Student: Here is the target, a FAS1-like dehydratase domain-containing protein from Pseudomonadota: MIDKTLIGKVIADFRTTAAASQLRFFAKATGETNPVYTDEAAARDAGHPGLPLPPTFLFSLELVQPPSAWRDELGIKVERILHGEQSFDYHRMAYAGDTLHLQTRITDIYEKKGGALDFVVRETRVTNQDGEHVADLRSVLVQRNG

And here is the starting minibinder: DDDDDDDEEEELYEAWKKFMKPLNKKYKKLLKKGMNHFKLSSKFSSLLNDFLKKIGDPDLFDLFQGFFD

Folding the sequences together gives this model.
Amino acid sequence: MIDKTLIGKVIADFRTTAAASQLRFFAKATGETNPVYTDEAAARDAGHPGLPLPPTFLFSLELVQPPSAWRDELGIKVERILHGEQSFDYHRMAYAGDTLHLQTRITDIYEKKGGALDFVVRETRVTNQDGEHVADLRSVLVQRNG
Amino acid sequence: DDDDDDDEEEELYEAWKKFMKPLNKKYKKLLKKGMNHFKLSSKFSSLLNDFLKKIGDPDLFDLFQGFFD
């Protein structure tokens, strides 16, 4: 049973500036052929102030965060945990050159199967340099308690 | 011997691409429909879990971070 008093705990908090070079790499790696995502002139012709960030890029920014000790504080065993669900909510486009703030918080802890499965919900709120809400990235981790 | 690092890096890059390509394709499809929320299927969670196991190794995690430098 994971300690439910940890609901609301901030477990990651960082800022990063999205670089055009990172976006071009990402487009190549994901097989993106639409020049809106790689060519600033094409992006501006489409009505964007710069290269737009696909939501999948925001997820990659979350994945490159250094590991934190929060799993150990919760008594979570890495070998017993699986990623169970992932979802995205988008509110506002972000662009190359934006400074993004990613803050991850535990938003729920619950169990199922009589305590055989523990669930930890993490939610990352993404805001831009103006404090505007860009996206929410939500993941559910599942721990088997044997 | 200098090929060992290249092989490991290429395996990590391919593992990352394996889940990111279909994810990006789904995102673009939903965005074109005007949807601002999407939830990934259990198949994507399986691919993501395979990738997360790889970057549980600190050396592979450092290589992954390097893709974005």
């Amino acid at each position: 049973m994971i300690d439910k008093t940890l609901i609301g705990k901030v477990i990651a908090d960082f800022r990063t500036t999205a670089a055009a070079s990172q976006l071009r790499f990402f487009a190549k790696a994901t097989g993106e052929t639409n020049p809106v995502y790689t060519d600033e002139a094409a992006a501006r012709d489409a009505g964007h102030p710069g290269l737009p960030l696909p939501p999948t890029f925001l997820f990659s920014l979350e994945l490159v965060q250094p590991p934190s000790a929060w799993r150990d504080e919760l008594g979570i065993k890495v070998e017993r945990i699986l990623h169970g669900e992932q979802s995205f909510d988008y509110h506002r486009m972000a662009y190359a050159g934006d400074t993004l703030h990613l803050q991850t918080r535990i938003t729920d802890i619950y169990e199922k199967k009589g305590g055989a499965l523990d669930f930890v919900v993490r939610e990352t709120r993404v805001t831009n340099q103006d404090g505007e809400h860009v996206a929410d990235l939500r993941s559910v981790l599942v721990q088997r308690n044997g | 011997d200098d090929d060992d690092d290249d092989d490991e890096e290429e395996e990590l890059y391919e593992a990352w691409k394996k889940f990111m390509k279909p994810l990006n394709k789904k995102y673009k499809k939903l965005l074109k429909k005007g949807m601002n929320h999407f939830k990934l299927s259990s198949k994507f969670s399986s691919l993501l879990n395979d990738f997360l196991k790889k970057i549980g190794d600190p050396d592979l995690f450092d290589l992954f971070q390097g893709f974005f430098d």

Where do they meet?

Tutor: The binder's helices cover a largely hydrophobic target surface around Phe25, Phe26, Thr56, Phe59 and Val64, while its short strand pairs with the target's strand from Gln86 to Tyr90. All structures and binding outcomes here are computed, and none has been measured. Each step mutates the parent, meaning the best binder so far.

Student: The first step makes Phe19Glu, Met20Phe, Leu48Arg and Gln65Leu. My colleague expects poorer binding. Does the prediction agree?

Tutor: Yes, predicted binding is far poorer, with no reliable pose. In the parent, Phe19 touches target Leu63, and Leu48 touches target Phe59 and His83. Burying charges there is probably costly, though no mutation is tested alone.

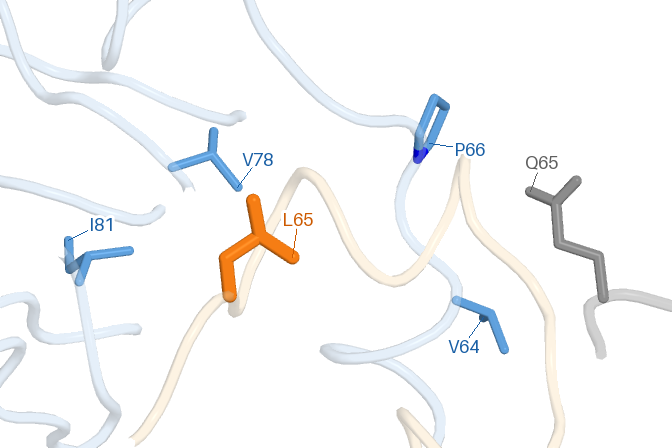
Gln65Leu, overlaid on the parent's pose near target Val64 and Pro66, with old side chains gray, new ones orange and target residues blue. Each close-up shows one of several predicted models, with close polar atoms joined by dashes; the text counts only contacts that most of the models share.

Student: Are Lys17Ile, Phe38Tyr, Lys39Arg and Asn49Leu bad news for binding?

Tutor: Very bad news in the model, which cannot place this variant confidently. Leucine cannot make the binder's Asn49 hydrogen bond to the target's His83 backbone, which may contribute.

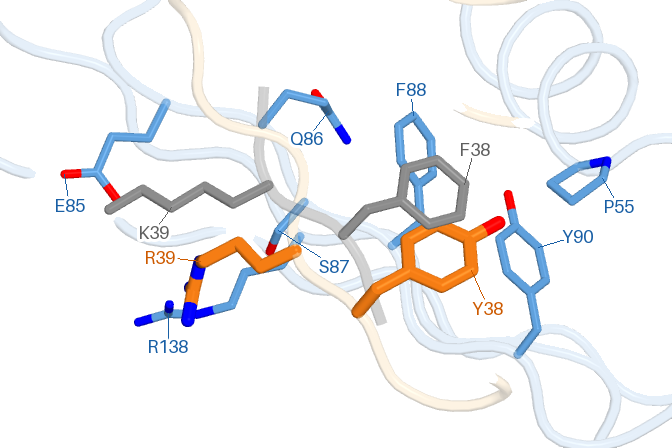
Phe38Tyr and Lys39Arg, overlaid on the parent's pose near target Glu85, Phe88 and Tyr90.

Student: Tell me whether Met20Glu with Asn36Lys raises, lowers or preserves binding.

Tutor: It lowers predicted binding sharply, leaving no dependable pose. The binder's Met20 lies against target Phe26 and Thr56, probably a poor home for a charge. Its Asn36 hydrogen-bonds to the target's Tyr90 backbone, so that change could matter too.

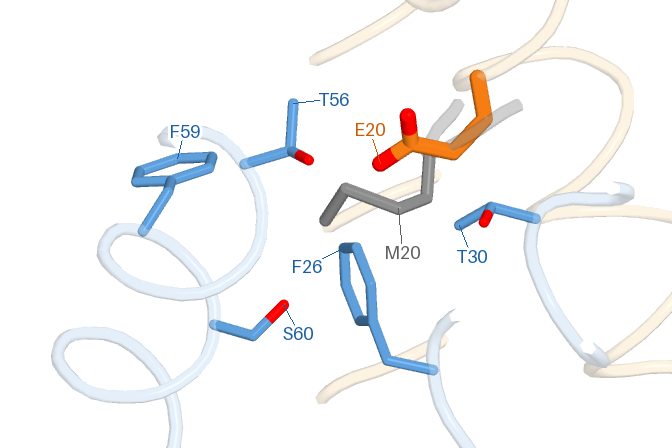
Met20Glu, overlaid on the parent's pose near target Phe26 and Thr56.

Student: Are Tyr27Met and Ser45Leu predicted to strengthen or weaken binding?

Tutor: To strengthen it, so this becomes the parent. In the first helix, Tyr27 lies on target Pro54, Pro55 and Thr56; methionine keeps Pro55 and reaches Phe88 and Tyr90. In the second, Ser45 only grazes the target, whereas leucine covers its His83, Gly84 and Glu85. Added hydrophobic contact may explain the gain, although the binder's Trp16 also changes partners.

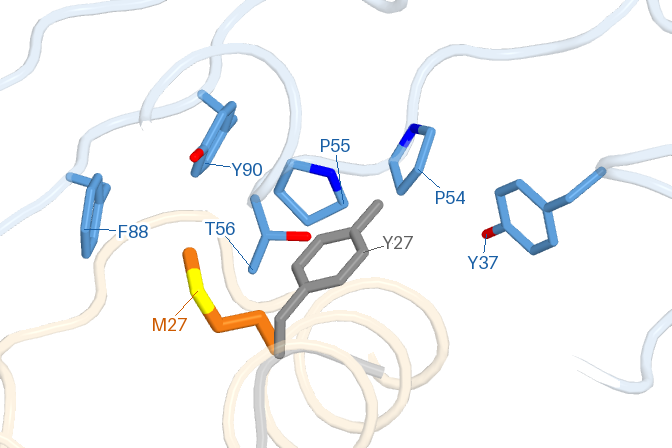
Tyr27Met beside target Pro55, Phe88 and Tyr90.

Student: I'm deciding whether to order Glu8Asp with Phe38Met. Is it better or worse than the parent?

Tutor: Predicted binding is about the same, so the parent stays. Binder position 8 has no steady target contact either way. Met38 loses the side-chain packing on target Phe88 but keeps the backbone hydrogen bond, suggesting that strand pairing matters more than the ring.

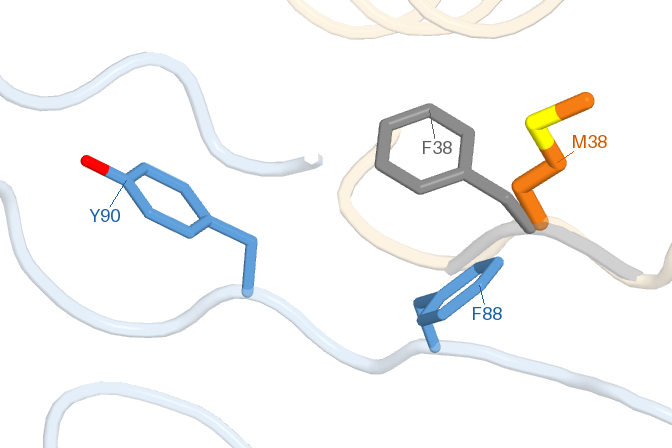
Phe38Met beside target Phe88 and Tyr90.

Student: My colleague thinks Trp16Phe, Met20Phe, Lys21Arg and Asn24Glu bind more poorly. Is that so?

Tutor: No, predicted binding is stronger, and these first-helix mutations all carry forward. Position 16 moves from target Ser60 and Leu63 to Phe26 and Ala29, while Phe20 adds target Phe59 and Ser60. Arg21 hydrogen-bonds to the target's Ala29 backbone. Glu24 keeps asparagine's bond to target Thr56 and adds one to that residue's backbone. Better filling and polar anchoring may both help, but the credit cannot be divided.

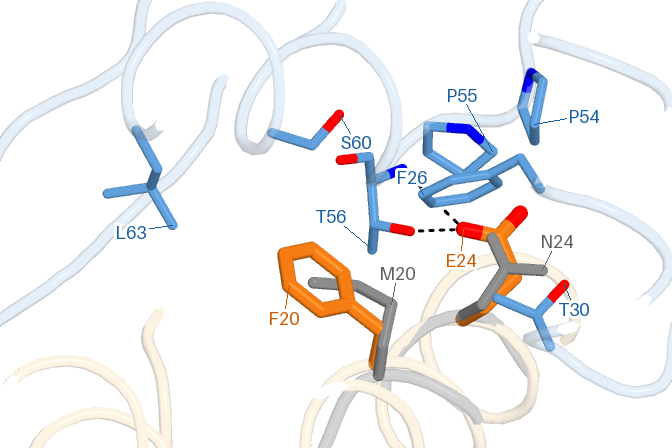
Asn24Glu and Met20Phe near target Phe26, Pro55 and Thr56.

Student: Are Lys28Met, Phe38Tyr, Asn49Asp and Phe51Leu bad news?

Tutor: Neither good nor bad in the prediction, and the parent stays. Met28 gives up the salt bridge to target Glu32 but still touches Tyr37 and Pro55, so that bridge looks dispensable. Tyr38 preserves strand pairing, Asp49 keeps the bond to the target's His83 backbone, and position 51 remains marginal.

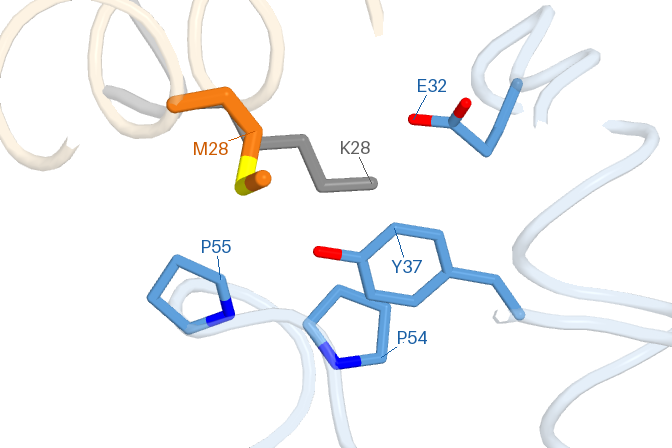
Lys28Met beside target Glu32, Tyr37 and Pro55.

Student: Do Leu23Val, Glu24Ile, Asn36Trp and His37Trp raise, lower or preserve binding?

Tutor: They lower it greatly in the prediction, and no trustworthy pose emerges. Isoleucine cannot reproduce Glu24's hydrogen bonds to target Thr56. The tryptophans might also disturb the binder's strand, where His37 bonds to target Asp89.

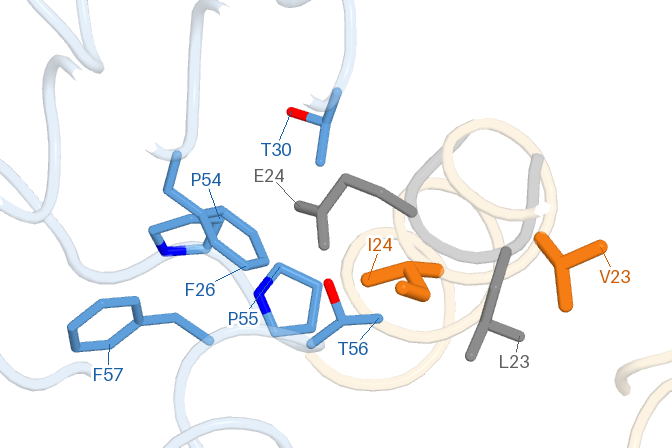
Glu24Ile and Leu23Val, overlaid on the parent's pose near target Pro55 and Thr56.

Student: Should Leu52Trp, Phe64Trp, Gln65Ser and Phe68Thr strengthen or weaken binding?

Tutor: They are predicted to weaken it greatly, and the pose shifts. Position 52 leaves target Leu63 and His83 for the patch around Phe26, Phe57 and Ser60, which the parent's Phe68 occupies. Binder positions 64, 65 and 68 all lose steady contact, so the tryptophan apparently cannot make up for the third helix letting go.

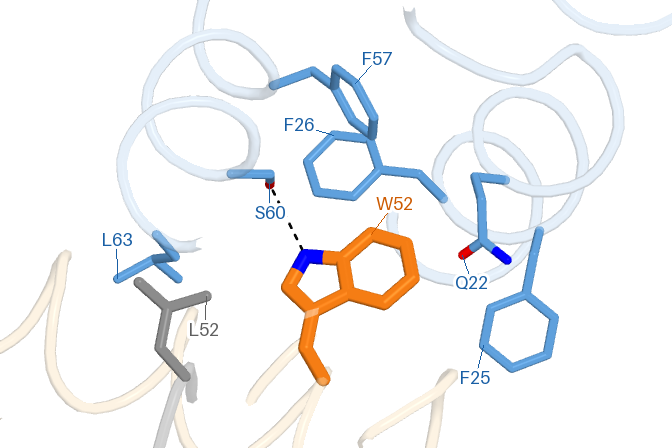
Leu52Trp near target Phe25, Phe26, Phe57 and Ser60, with the parent overlaid on the new pose.

Student: Before I order Phe16Tyr, Phe19Tyr, Phe61Leu and Phe67Val, is that variant better or worse?

Tutor: Far worse, by prediction. Tyr16 gains a hydrogen bond to target Ser60, but Tyr19 loses target Phe59, and Leu61 keeps only a slight touch on target Pro67. Val67 still meets target Phe25. The new bond seems poor compensation for the lost packing.

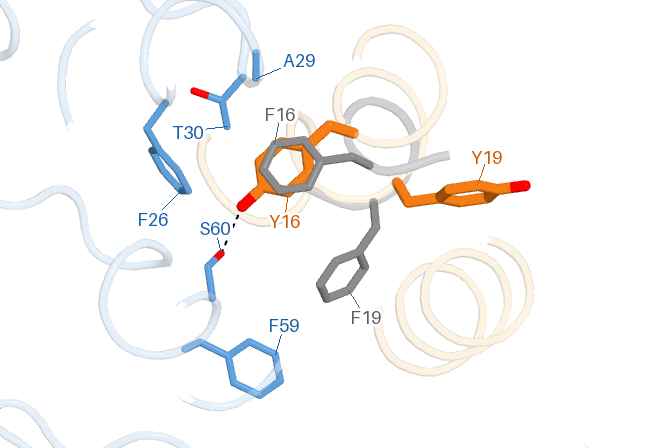
Phe16Tyr and Phe19Tyr near target Phe26, Phe59 and Ser60.

Student: My colleague suspects Leu23Asn with Glu24Leu binds more poorly. Does it?

Tutor: Yes, modelled binding is much poorer. Asn23 loses leucine's contact with target Thr56. Leu24 still touches target Thr30 and Pro55 but cannot hydrogen-bond to Thr56. This suggests the site prefers a hydrophobic side chain at 23 and a hydrogen-bond acceptor at 24.

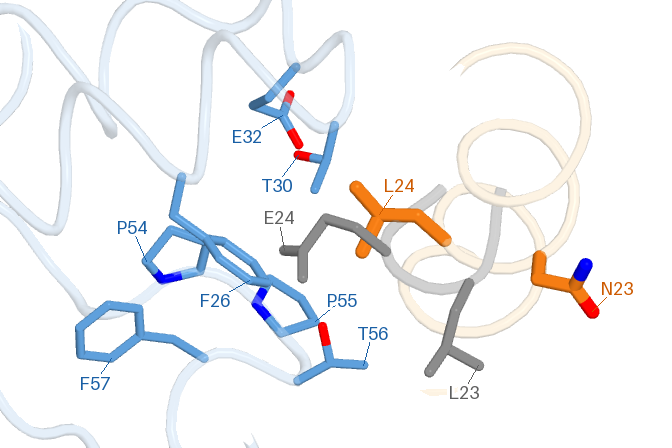
Glu24Leu and Leu23Asn near target Thr30, Pro55 and Thr56.

Student: Is Phe16Met with Phe64Pro bad news?

Tutor: Yes, predicted binding falls. Met16 retains target Phe26 and Ala29, but Pro64 loses target Leu63 and Val64, and the binder's nearby Phe61 also loses packing. Proline lacks a backbone NH and may distort the third helix.

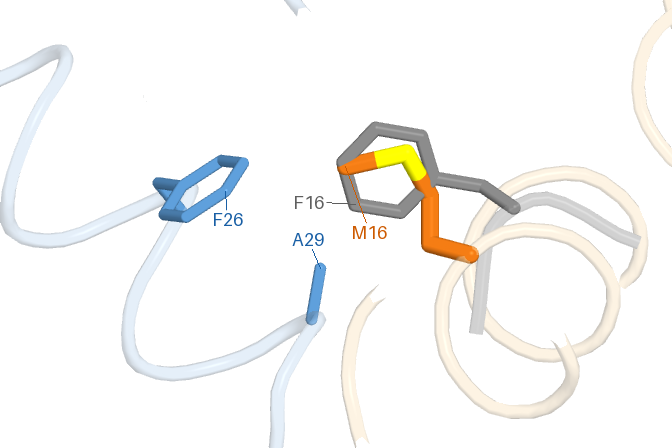
Phe16Met beside target Phe26 and Ala29.

Student: Does Gln65Val with Phe67Leu raise, lower or preserve binding?

Tutor: It lowers predicted binding. Val65 still touches target Val64 but cannot make glutamine's hydrogen bond to its backbone. Leu67 stays on target Phe25, while the binder's Tyr13 loses that contact. Either the missing bond or looser packing could be responsible.

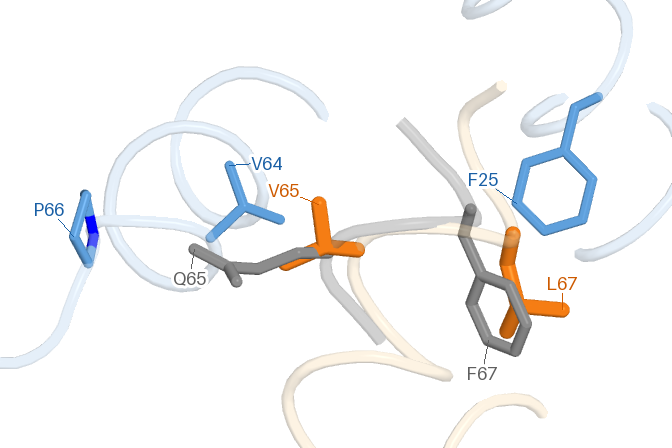
Gln65Val and Phe67Leu near target Phe25 and Val64.

Student: Are Met27Ser, His37Asn, Leu52Ile and Phe61Leu predicted to strengthen or weaken binding?

Tutor: Neither; predicted binding is comparable, and the parent stays. Ser27 keeps target Pro55, Asn37 touches target Asp89 without the hydrogen bond, and Ile52 keeps target His83. Leu61 holds target Val64 and Pro66 this time. New contacts elsewhere, such as binder Phe51 on target Leu63, may offset the losses.

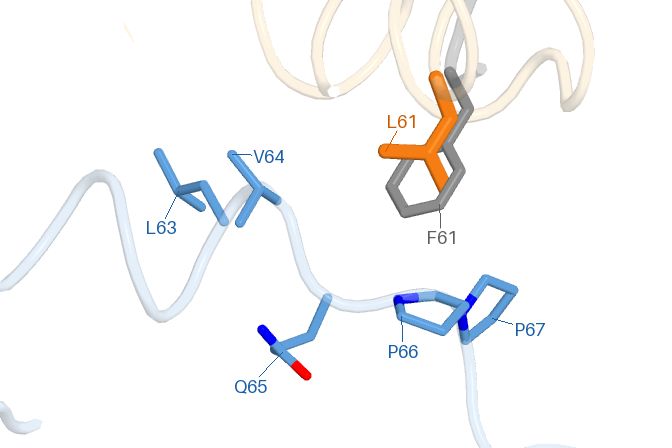
Phe61Leu beside the target stretch from Leu63 to Pro67.

Student: If I order Asn49Ser with Phe61Tyr, should I expect better or worse binding?

Tutor: Expect much worse binding, with a shifted pose. Ser49 loses target Leu82 and the bond to the His83 backbone, perhaps because it is too short. Tyr61 loses the target stretch from Val64 to Pro67. With the whole binder moving, cause and consequence are hard to separate.

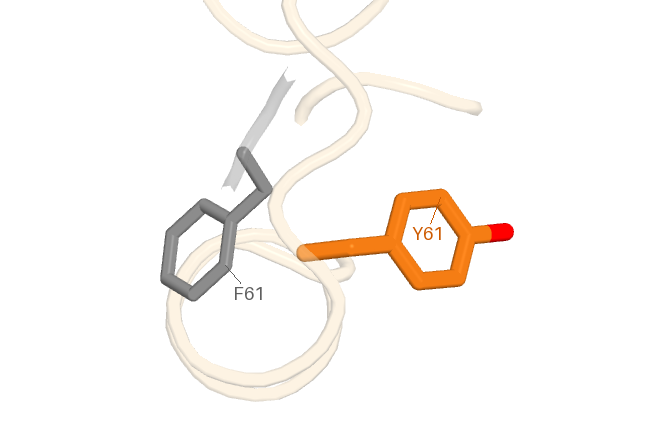
Phe61Tyr, with the parent overlaid on the new pose and no target residue near enough to draw.

Student: My colleague predicts poorer binding for Arg21Ser, Lys28Val, Leu40Ala and Gln65Ser. Do you?

Tutor: Yes, computed binding is weaker. Ser21 finds another backbone partner in target Thr30, but Val28 loses target Glu32 and Tyr37, Ala40 loses target Phe88, and Ser65 no longer bonds to target Val64. The shorter side chains probably leave gaps.

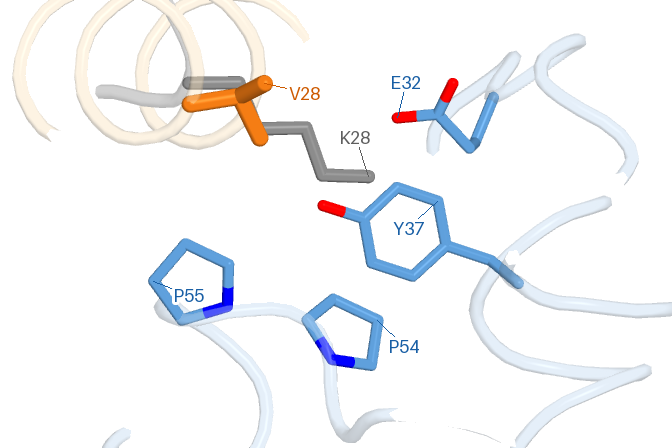
Lys28Val beside target Glu32, Tyr37 and Pro55.

Student: Are Lys17Arg, Phe20Leu, Leu23Met and Phe61Glu bad news?

Tutor: Yes, the model predicts weaker binding. Met23 adds target Phe88, but Leu20 keeps only target Phe26. Arg17 just brushes target Ala29, as Glu61 does target Pro67. Losing the broad packing of both rings is a plausible cause.

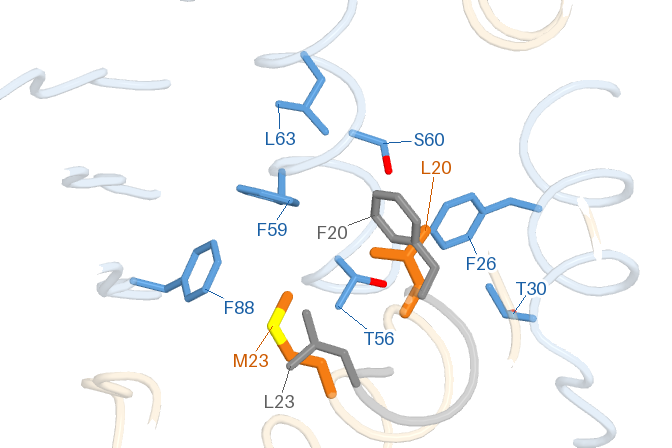
Phe20Leu and Leu23Met near target Phe26, Thr56, Phe59 and Phe88.

Student: Does Phe20Asn with Phe61Ile raise, lower or preserve binding?

Tutor: Predicted binding goes down. Asn20 hydrogen-bonds to target Thr56 but abandons Phe26, Phe59 and Ser60. Ile61 leaves the target's prolines and only skims its Leu63. Again, a new hydrogen bond appears not to replace hydrophobic coverage.

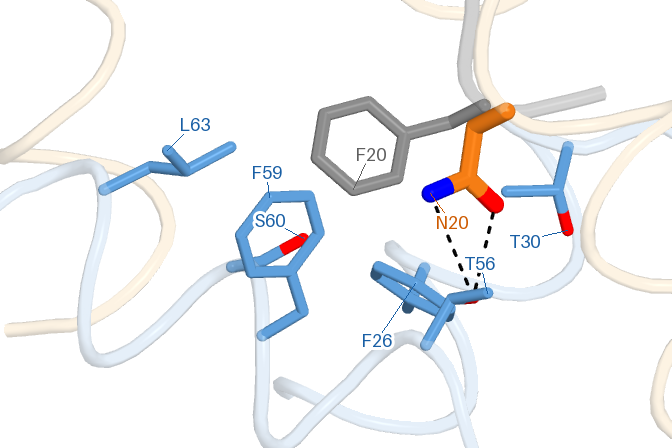
Phe20Asn near target Phe26, Thr30 and Thr56.

Student: Is Glu14Gln with Phe38Met predicted to strengthen or weaken binding?

Tutor: To strengthen it, making this the new parent. Binder position 14 has no steady contact before or after. Met38 keeps the backbone bond to target Phe88 but sheds packing on Phe88 and Tyr90, while binder Leu23 gains target Phe88. Phe38Met made little difference alongside Glu8Asp in an earlier parent, and the contacts do not clearly explain this gain.

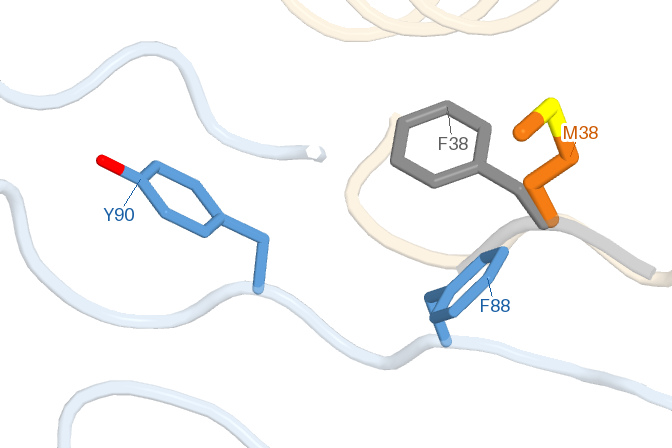
Phe38Met next to target Phe88 and Tyr90.

Student: Which design is best overall?

Tutor: That last one, predicted to bind far better than the start, with a confidently modelled interface. It carries Glu14Gln, Trp16Phe, Met20Phe, Lys21Arg, Asn24Glu, Tyr27Met, Phe38Met and Ser45Leu.

Its sequence is: DDDDDDDEEEELYQAFKKFFRPLEKKMKKLLKKGMNHMKLSSKFLSLLNDFLKKIGDPDLFDLFQGFFD

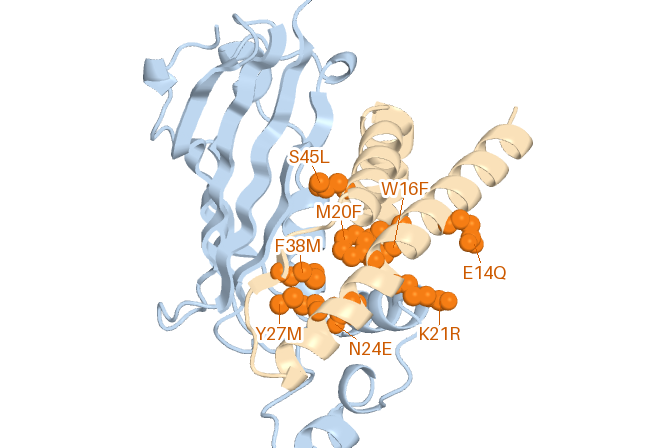
The final complex, with the target pale blue, the binder pale orange and side chains that differ from the start as orange spheres.

Student: So what does this target want from a binder?

Tutor: The predictions favor hydrophobic coverage with well-placed hydrogen bonds, though grouped mutations make each preference an inference. In the binder's first helix, they favor phenylalanines at 16, 19 and 20 over target Phe26 and Phe59, a hydrophobic residue at 23, and an acceptor such as Glu24 for target Thr56.

Binder positions 36 to 40 should keep their backbone pairing, with Leu40 on target Phe88; the side chain at 38 can vary. Near target His83, the predictions favor Leu45, Leu48, and asparagine or aspartate at 49. In the third helix, they favor Phe61, Phe64, Phe67 and Phe68, with Gln65 bonding to the target's Val64 backbone, although leucine at 61 is tolerated in one combination.

They disfavor charges in the hydrophobic patches, smaller or polar replacements for the binder's Phe20, proline in its third helix, and side chains that give up the hydrogen bonds at 24, 49 or 65.